The target is the UPF0342 protein TCEL_00292 from Clostridiaceae.

Target sequence: MNIYDKAHELARLLKNSPEVLEYKKMVEKIKQNEENKKIVEDLRKKELEVYSKQLQGIQVSKEELDAINNLYSIIQFNNDIRQYLEAERRFSILWQDIIKILGDAIEIDFNPNL

Starting nanobody, numbered sequentially along the chain: EVQLVESGGGLVQPGGSLTLSCAASGFVFSLSGMAWYRQAPGKKRELVAYIYDPLLIIYMDSVKGRFTISRDNAKNSVYLQMNSLRAEDTAVYYCAKEFRPLGGYGSEAFAYWGQGTLVTVSS

All structures and binding effects here are model predictions, and experiments might show something different.

## Design 1: Glu108Met

Glu108Met, in the nanobody's CDR3 loop, is predicted to diminish binding relative to the starting sequence, which remains the current lead. The glutamate only grazes target Gln96, and the variant cannot be placed reliably on the target. So marginal a contact does not explain the loss.

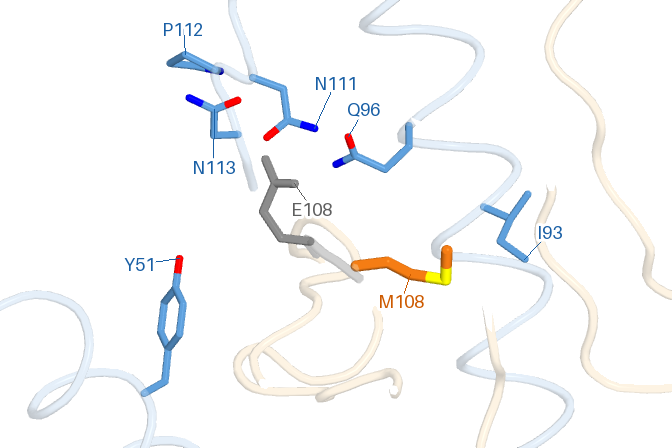
Glu108Met, with the old side chain in gray, the new one in orange and target residues, including Tyr51, Ile93 and Gln96, in blue. Each close-up shows one of several predicted models, with close polar atoms joined by dashes; the text goes by what most predictions agree on, which may be fewer bonds.

## Design 2: Leu31His

Leu31His in CDR1 gives a far poorer predicted binder. Leucine nestles against target Tyr72, Ile75, Gln76 and Arg82 and makes a backbone hydrogen bond to Arg89. With histidine, no dependable binding mode emerges, perhaps because a polar ring is a poor match for the nonpolar parts of these side chains.

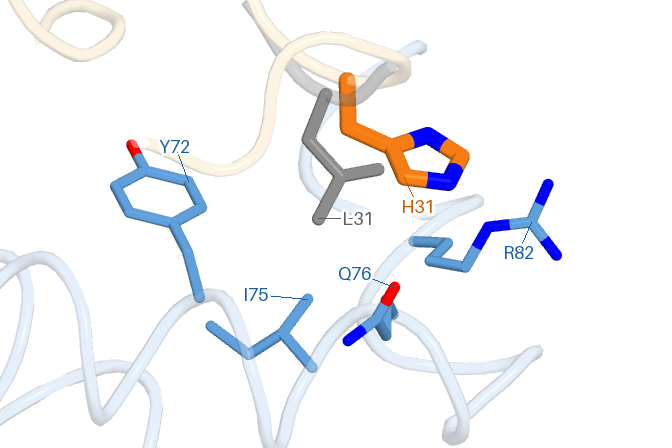
Leu31His, overlaid on the earlier design's pose, with target Tyr72, Ile75, Gln76 and Arg82.

## Design 3: Leu31Phe

With Leu31Phe, the nanobody is less likely to bind, by the model, and its position on the target becomes uncertain. Phenylalanine preserves hydrophobicity but is larger and flatter than leucine. Together with the histidine result, this suggests that the target patch around Gln76 suits a branched aliphatic side chain better than a ring.

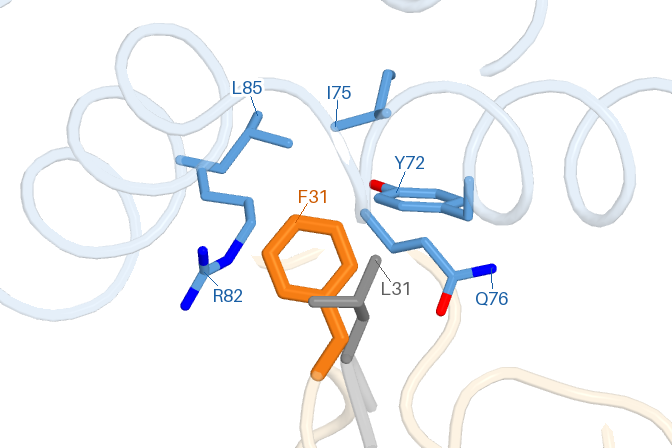
Leu31Phe beside target Tyr72, Ile75, Gln76, Arg82 and Leu85.

## Design 4: Gly26Thr

The CDR1 swap Gly26Thr is predicted to diminish binding sharply. Glycine forms a backbone hydrogen bond to target Asn69, whereas the threonine variant yields no trustworthy complex. Glycine can adopt backbone angles that are unfavorable for a beta-branched residue, so the loop may need that freedom here.

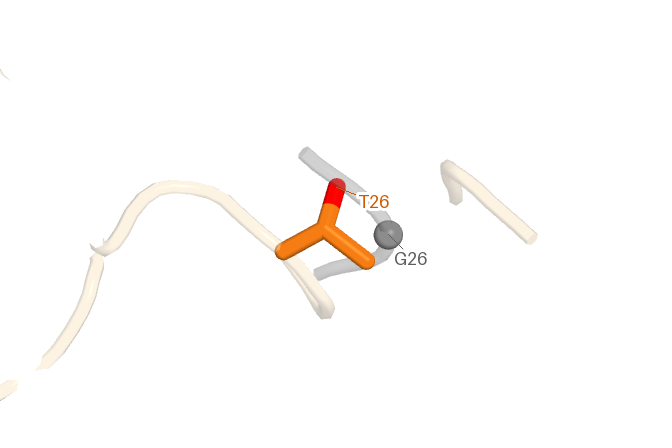
Gly26Thr, overlaid on the earlier design's pose, with no target residue near enough to be drawn.

## Design 5: Arg100Trp

Arg100Trp in CDR3 leaves predicted binding about the same and is not carried forward. Arginine hydrogen-bonds to target Ser92 but lies near the positive charge of target Arg89. Tryptophan instead rests against target Glu88, Arg89 and Ser92. Added packing and relief from repulsion may roughly offset the lost hydrogen bond.

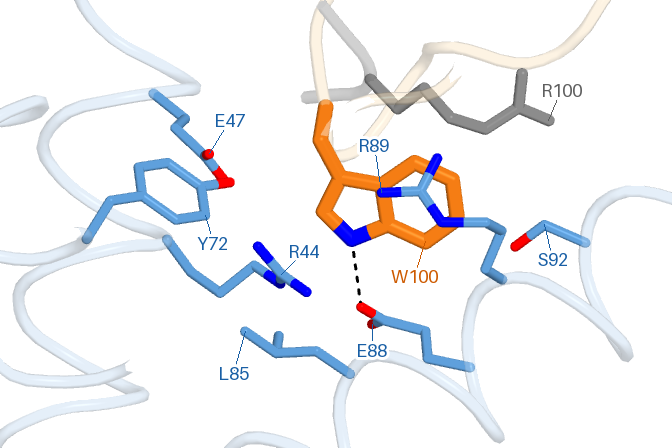
Arg100Trp among target residues including Glu88, Arg89 and Ser92.

## Design 6: Tyr52Arg

Tyr52Arg in CDR2 makes the nanobody much less likely to bind, by the model. Tyrosine lies against target Glu86 and Arg89, while the variant has no well-defined placement. Arginine could in principle pair with the glutamate, but it removes the aromatic surface and may be repelled by target Arg89.

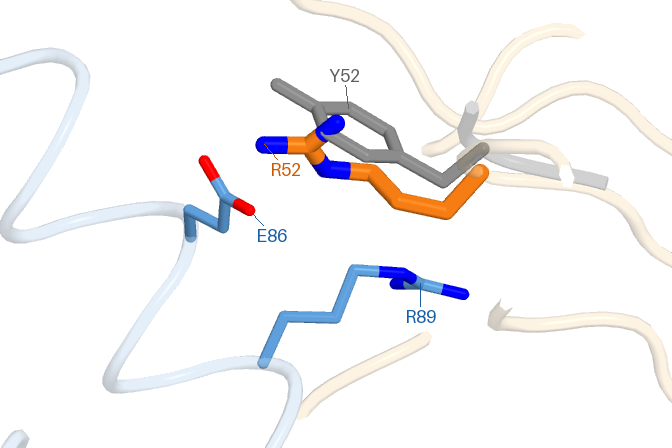
Tyr52Arg with target Glu86 and Arg89.

## Design 7: Leu102Gly

Leu102Gly in CDR3 is predicted to boost binding, and this design becomes the current lead. Leucine's contact with target Tyr51 gives way to a backbone hydrogen bond between glycine and target Ser92, and binder Pro101 now meets target Leu85. Removing the side chain appears to let the loop settle against this target helix. The gain comes despite lost contacts between binder Leu31 and target Ile75, and between binder Tyr112 and target Leu65.

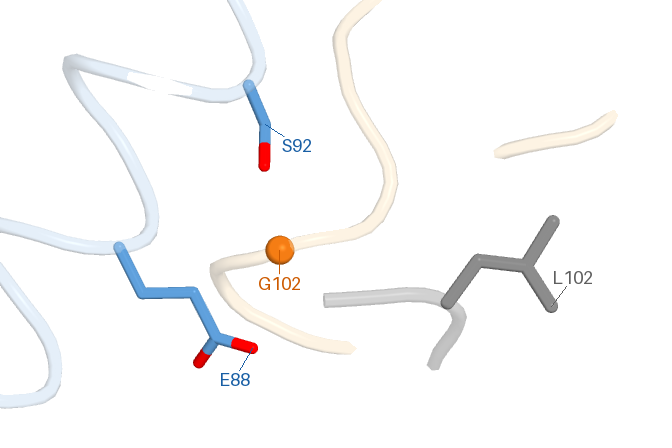
Leu102Gly, with the previous binder overlaid on the new pose, near target Glu88 and Ser92.

## Design 8: Gly102Asn

The Gly102Asn variant is a poorer predicted binder than the current lead. Asparagine leans on target Glu88, but the backbone hydrogen bond to Ser92 disappears, and binder Pro101 moves from target Leu85 to Leu48 and Tyr51. A side chain at this position seems to displace the loop from the seat that glycine allows.

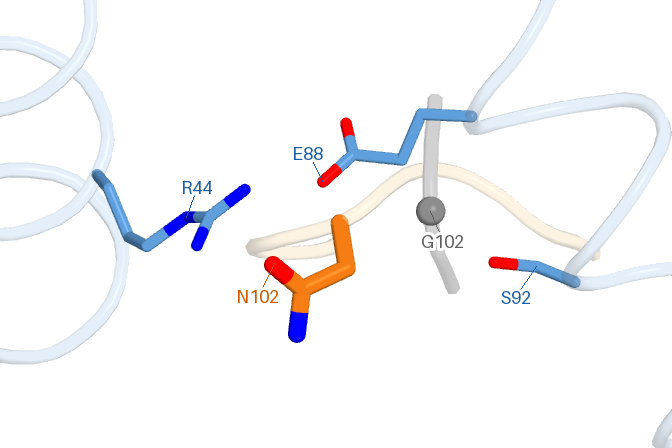
Gly102Asn with target Arg44, Glu88 and Ser92.

## Design 9: Tyr52His

Tyr52His is predicted to diminish binding greatly. In the current lead, this CDR2 tyrosine hydrogen-bonds to target Glu86 as well as lying against Glu86 and Arg89. The model cannot settle on a complex for the histidine variant, whose shorter ring may be unable to supply both interactions.

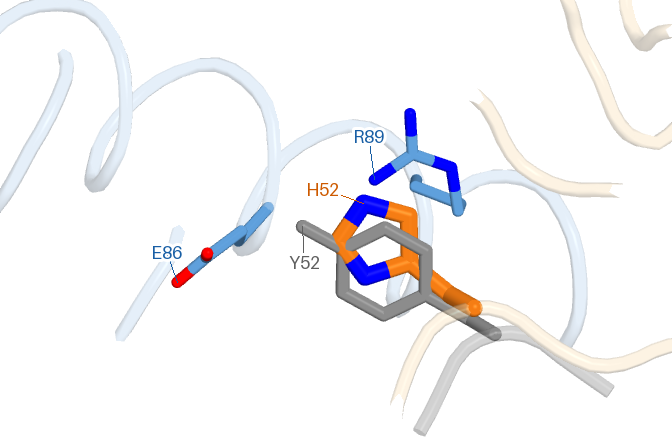
Tyr52His beside target Glu86 and Arg89.

## Design 10: Leu56Met

Predicted binding is essentially unchanged by Leu56Met in CDR2, so the current lead keeps leucine. Both side chains contact target Arg89, Arg90 and Ile93, consistent with their similar size and hydrophobicity. Changes elsewhere may cancel out: binder Lys97 gains a hydrogen bond to target Asn69, for example, while binder Arg100 loses its salt bridge to target Glu88.

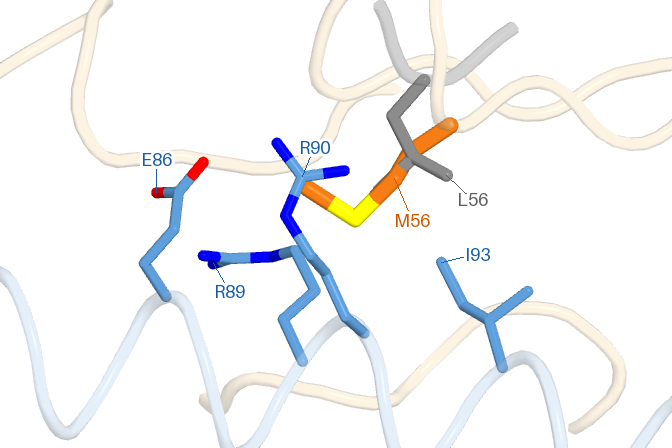
Leu56Met with target Glu86, Arg89, Arg90 and Ile93.

## Design 11: Leu56Trp

Leu56Trp produces a poorer predicted binder. Tryptophan retains the contacts with target Arg90 and Ile93 but not with Arg89, which also loses its hydrogen bond to the backbone of binder Leu31. Since methionine is tolerated, the likely difficulty is the bulk of the indole ring, for which new CDR3 contacts apparently do not compensate.

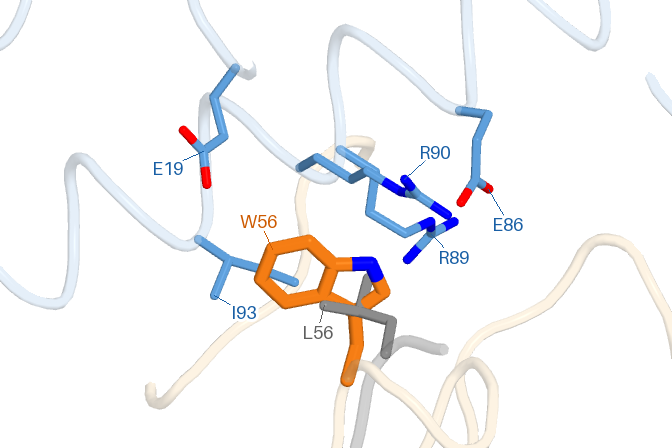
Leu56Trp among target residues including Arg89, Arg90 and Ile93.

## Design 12: Tyr105Phe

By the model, Tyr105Phe in CDR3 leaves the nanobody far less likely to bind. Tyrosine lies along target Ile93, Gln96 and Asp97, with a hydrogen bond to Asp97 and a backbone hydrogen bond to Gln96. Phenylalanine only brushes Ile93 and Gln96. The two side chains differ by a single hydroxyl, which probably anchors the ring and so supports its other contacts.

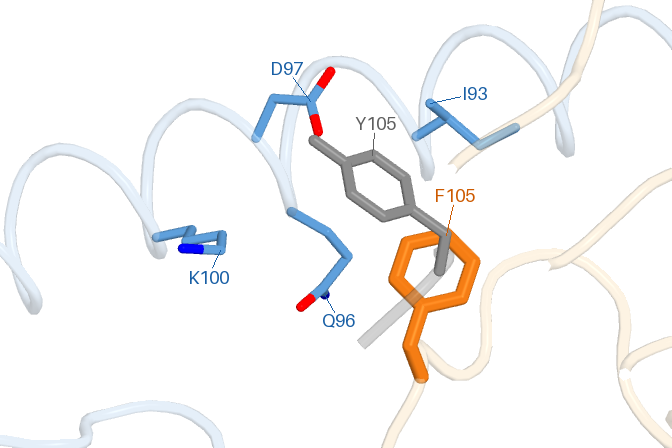
Tyr105Phe with target Ile93, Gln96, Asp97 and Lys100.

## Design 13: Tyr52Leu

The Tyr52Leu design is a much poorer predicted binder, with no reliable docking geometry. Leucine can offer neither tyrosine's hydrogen bond to target Glu86 nor a flat face for target Arg89. The arginine, histidine and leucine results together suggest that this site needs a large aromatic ring, a hydroxyl or both.

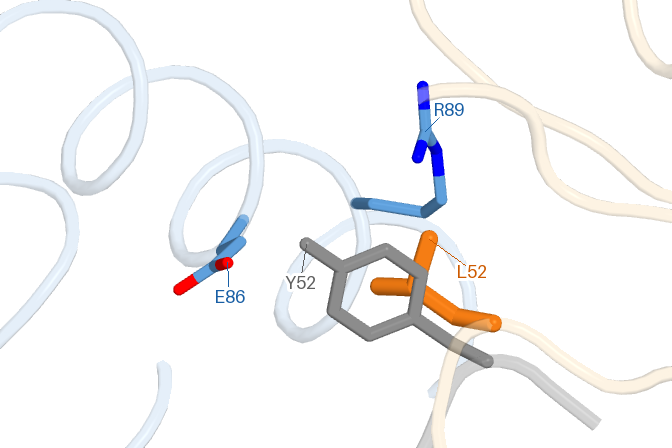
Tyr52Leu near target Glu86 and Arg89.

## Design 14: Ile58Lys

Ile58Lys in CDR2 gives a better predicted binder, which becomes the current lead and also retains Leu102Gly. Isoleucine makes a hydrophobic contact with target Ile93, whereas lysine forms a salt bridge with Asp97, one turn farther along the target helix. The longer, positively charged side chain seems to gain more from this pairing than it gives up in packing.

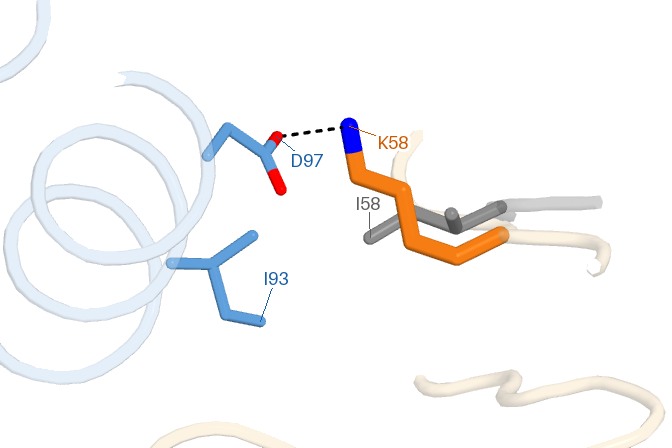
Ile58Lys with target Ile93 and Asp97.

## Design 15: Gly102Asn alongside Lys58

Applied to the current lead with Lys58, Gly102Asn is predicted to diminish binding severely. The backbone hydrogen bond to target Ser92 is lost again, and asparagine merely skims target Arg44 and Glu88. Binder Pro101 leaves target Leu85, and binder Tyr105 loses both its packing and its backbone hydrogen bond with target Gln96. The disturbance thus appears to spread along CDR3.

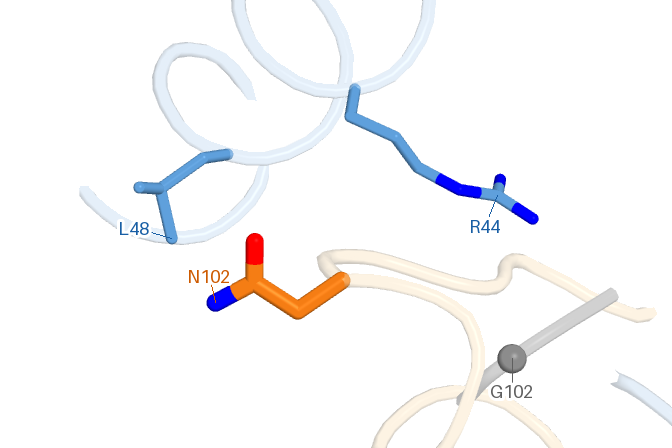
Gly102Asn, with the previous binder overlaid on the new pose, near target Arg44 and Leu48.

## Design 16: Pro101Asp

Pro101Asp in CDR3 yields a far poorer predicted binder. Proline sits against target Leu85 and Arg89. Aspartate instead forms a salt bridge with target Arg44 and a hydrogen bond to the backbone of Leu48, but presses against the negatively charged Glu47. Binder Tyr105 also loses its backbone hydrogen bond to target Gln96. Charge repulsion and the loss of proline's packing and rigidity plausibly outweigh the new polar contacts.

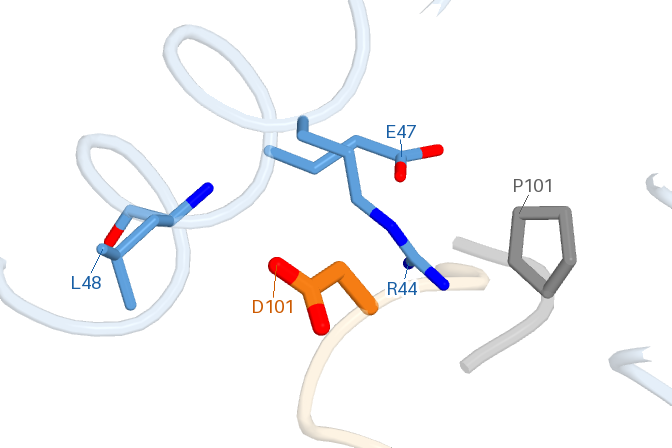
Pro101Asp, with the previous binder overlaid on the new pose, beside target Arg44, Glu47 and Leu48.

## Design 17: Gly102Lys

With Gly102Lys, binding is much less likely, by the model. Lysine makes only glancing contact with target Glu88, and two backbone hydrogen bonds are lost, from binder position 102 to target Ser92 and from binder Tyr105 to target Gln96. Hydrophobic, polar and charged residues all rank below glycine here, which points to a constraint of space or backbone shape.

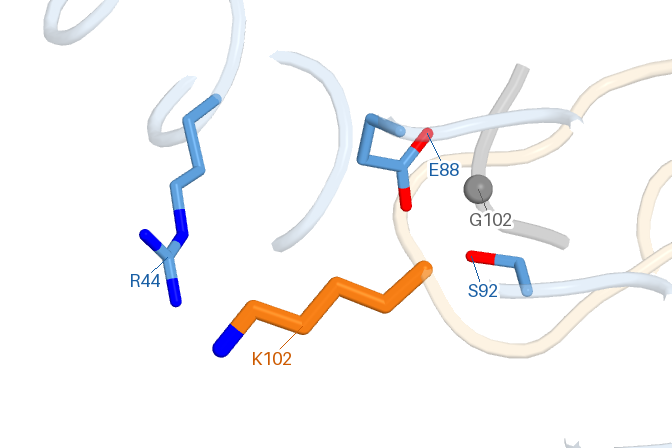
Gly102Lys with target Arg44, Glu88 and Ser92.

## Design 18: Ala111Leu

Ala111Leu in CDR3 makes little difference to predicted binding and is not adopted. Alanine scarcely reaches target Gln54, while leucine makes fuller contact with it. Laying a hydrophobic group against this polar residue may offer too little benefit to matter.

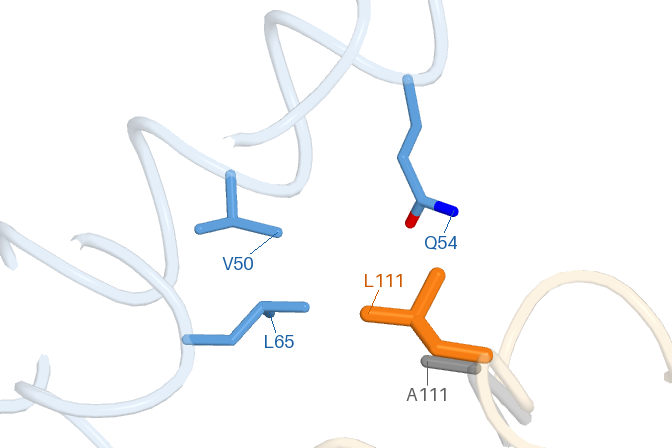
Ala111Leu with target Val50, Gln54 and Leu65.

## Design 19: Glu108Pro

Glu108Pro is predicted to diminish binding. Neither residue keeps a stable contact with the target, but binder Pro101 comes away from target Leu85 and Arg89, and binder Arg100 moves close to the like charge of Arg89. Because methionine also ranks below glutamate here, the effect may be indirect, with glutamate helping to maintain the shape of CDR3.

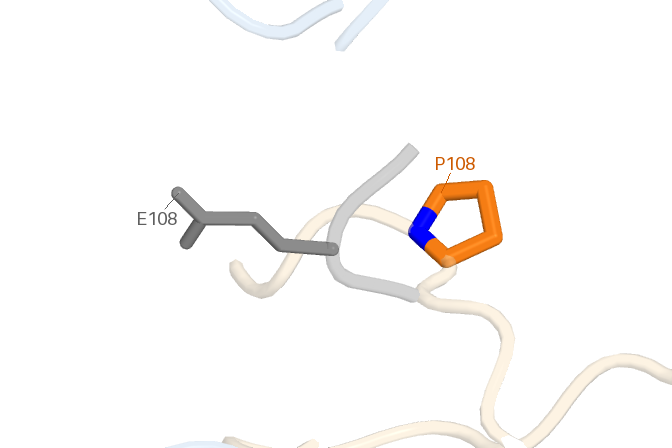
Glu108Pro, with the previous binder overlaid on the new pose and no target residue near enough to be drawn.

## Final design

The best overall is design 14, which carries Leu102Gly and Ile58Lys. It is a far better predicted binder than the starting nanobody, and its interface is modelled with confidence.

Final sequence: EVQLVESGGGLVQPGGSLTLSCAASGFVFSLSGMAWYRQAPGKKRELVAYIYDPLLIKYMDSVKGRFTISRDNAKNSVYLQMNSLRAEDTAVYYCAKEFRPGGGYGSEAFAYWGQGTLVTVSS

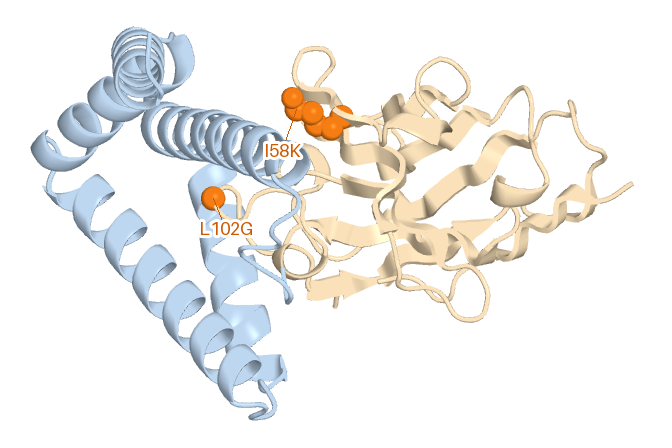
The whole final complex, with the target in pale blue, the binder in pale orange and the Ile58Lys and Leu102Gly swaps as orange spheres.

## What the predictions favor

The predictions favor a binder that follows the target's helical surface from Leu85 to Asp97, packing against it while meeting its charged groups. In CDR2, they favor tyrosine at 52 against target Glu86 and Arg89, a medium-sized hydrophobic residue such as leucine or methionine at 56, and lysine at 58 to pair with target Asp97. In CDR3, they favor proline at 101 against target Leu85, glycine at 102 for the backbone hydrogen bond to target Ser92, and tyrosine at 105 with its hydroxyl on target Asp97. In CDR1, leucine is preferred at 31 and glycine at 26. Binder Asp53 and Glu98 form salt bridges with target Arg90 and Arg89, respectively, in both the starting and final complexes, although no swap tests them.

Binder positions 100 and 111 each accept a larger hydrophobic residue without predicted gain, while Glu108 is best retained despite its minimal contact. By the model, the changes to avoid are a ring at 31, threonine at 26, replacement of Tyr52, tryptophan's bulk at 56, a negative charge at 101, a side chain at 102 and removal of the hydroxyl at 105.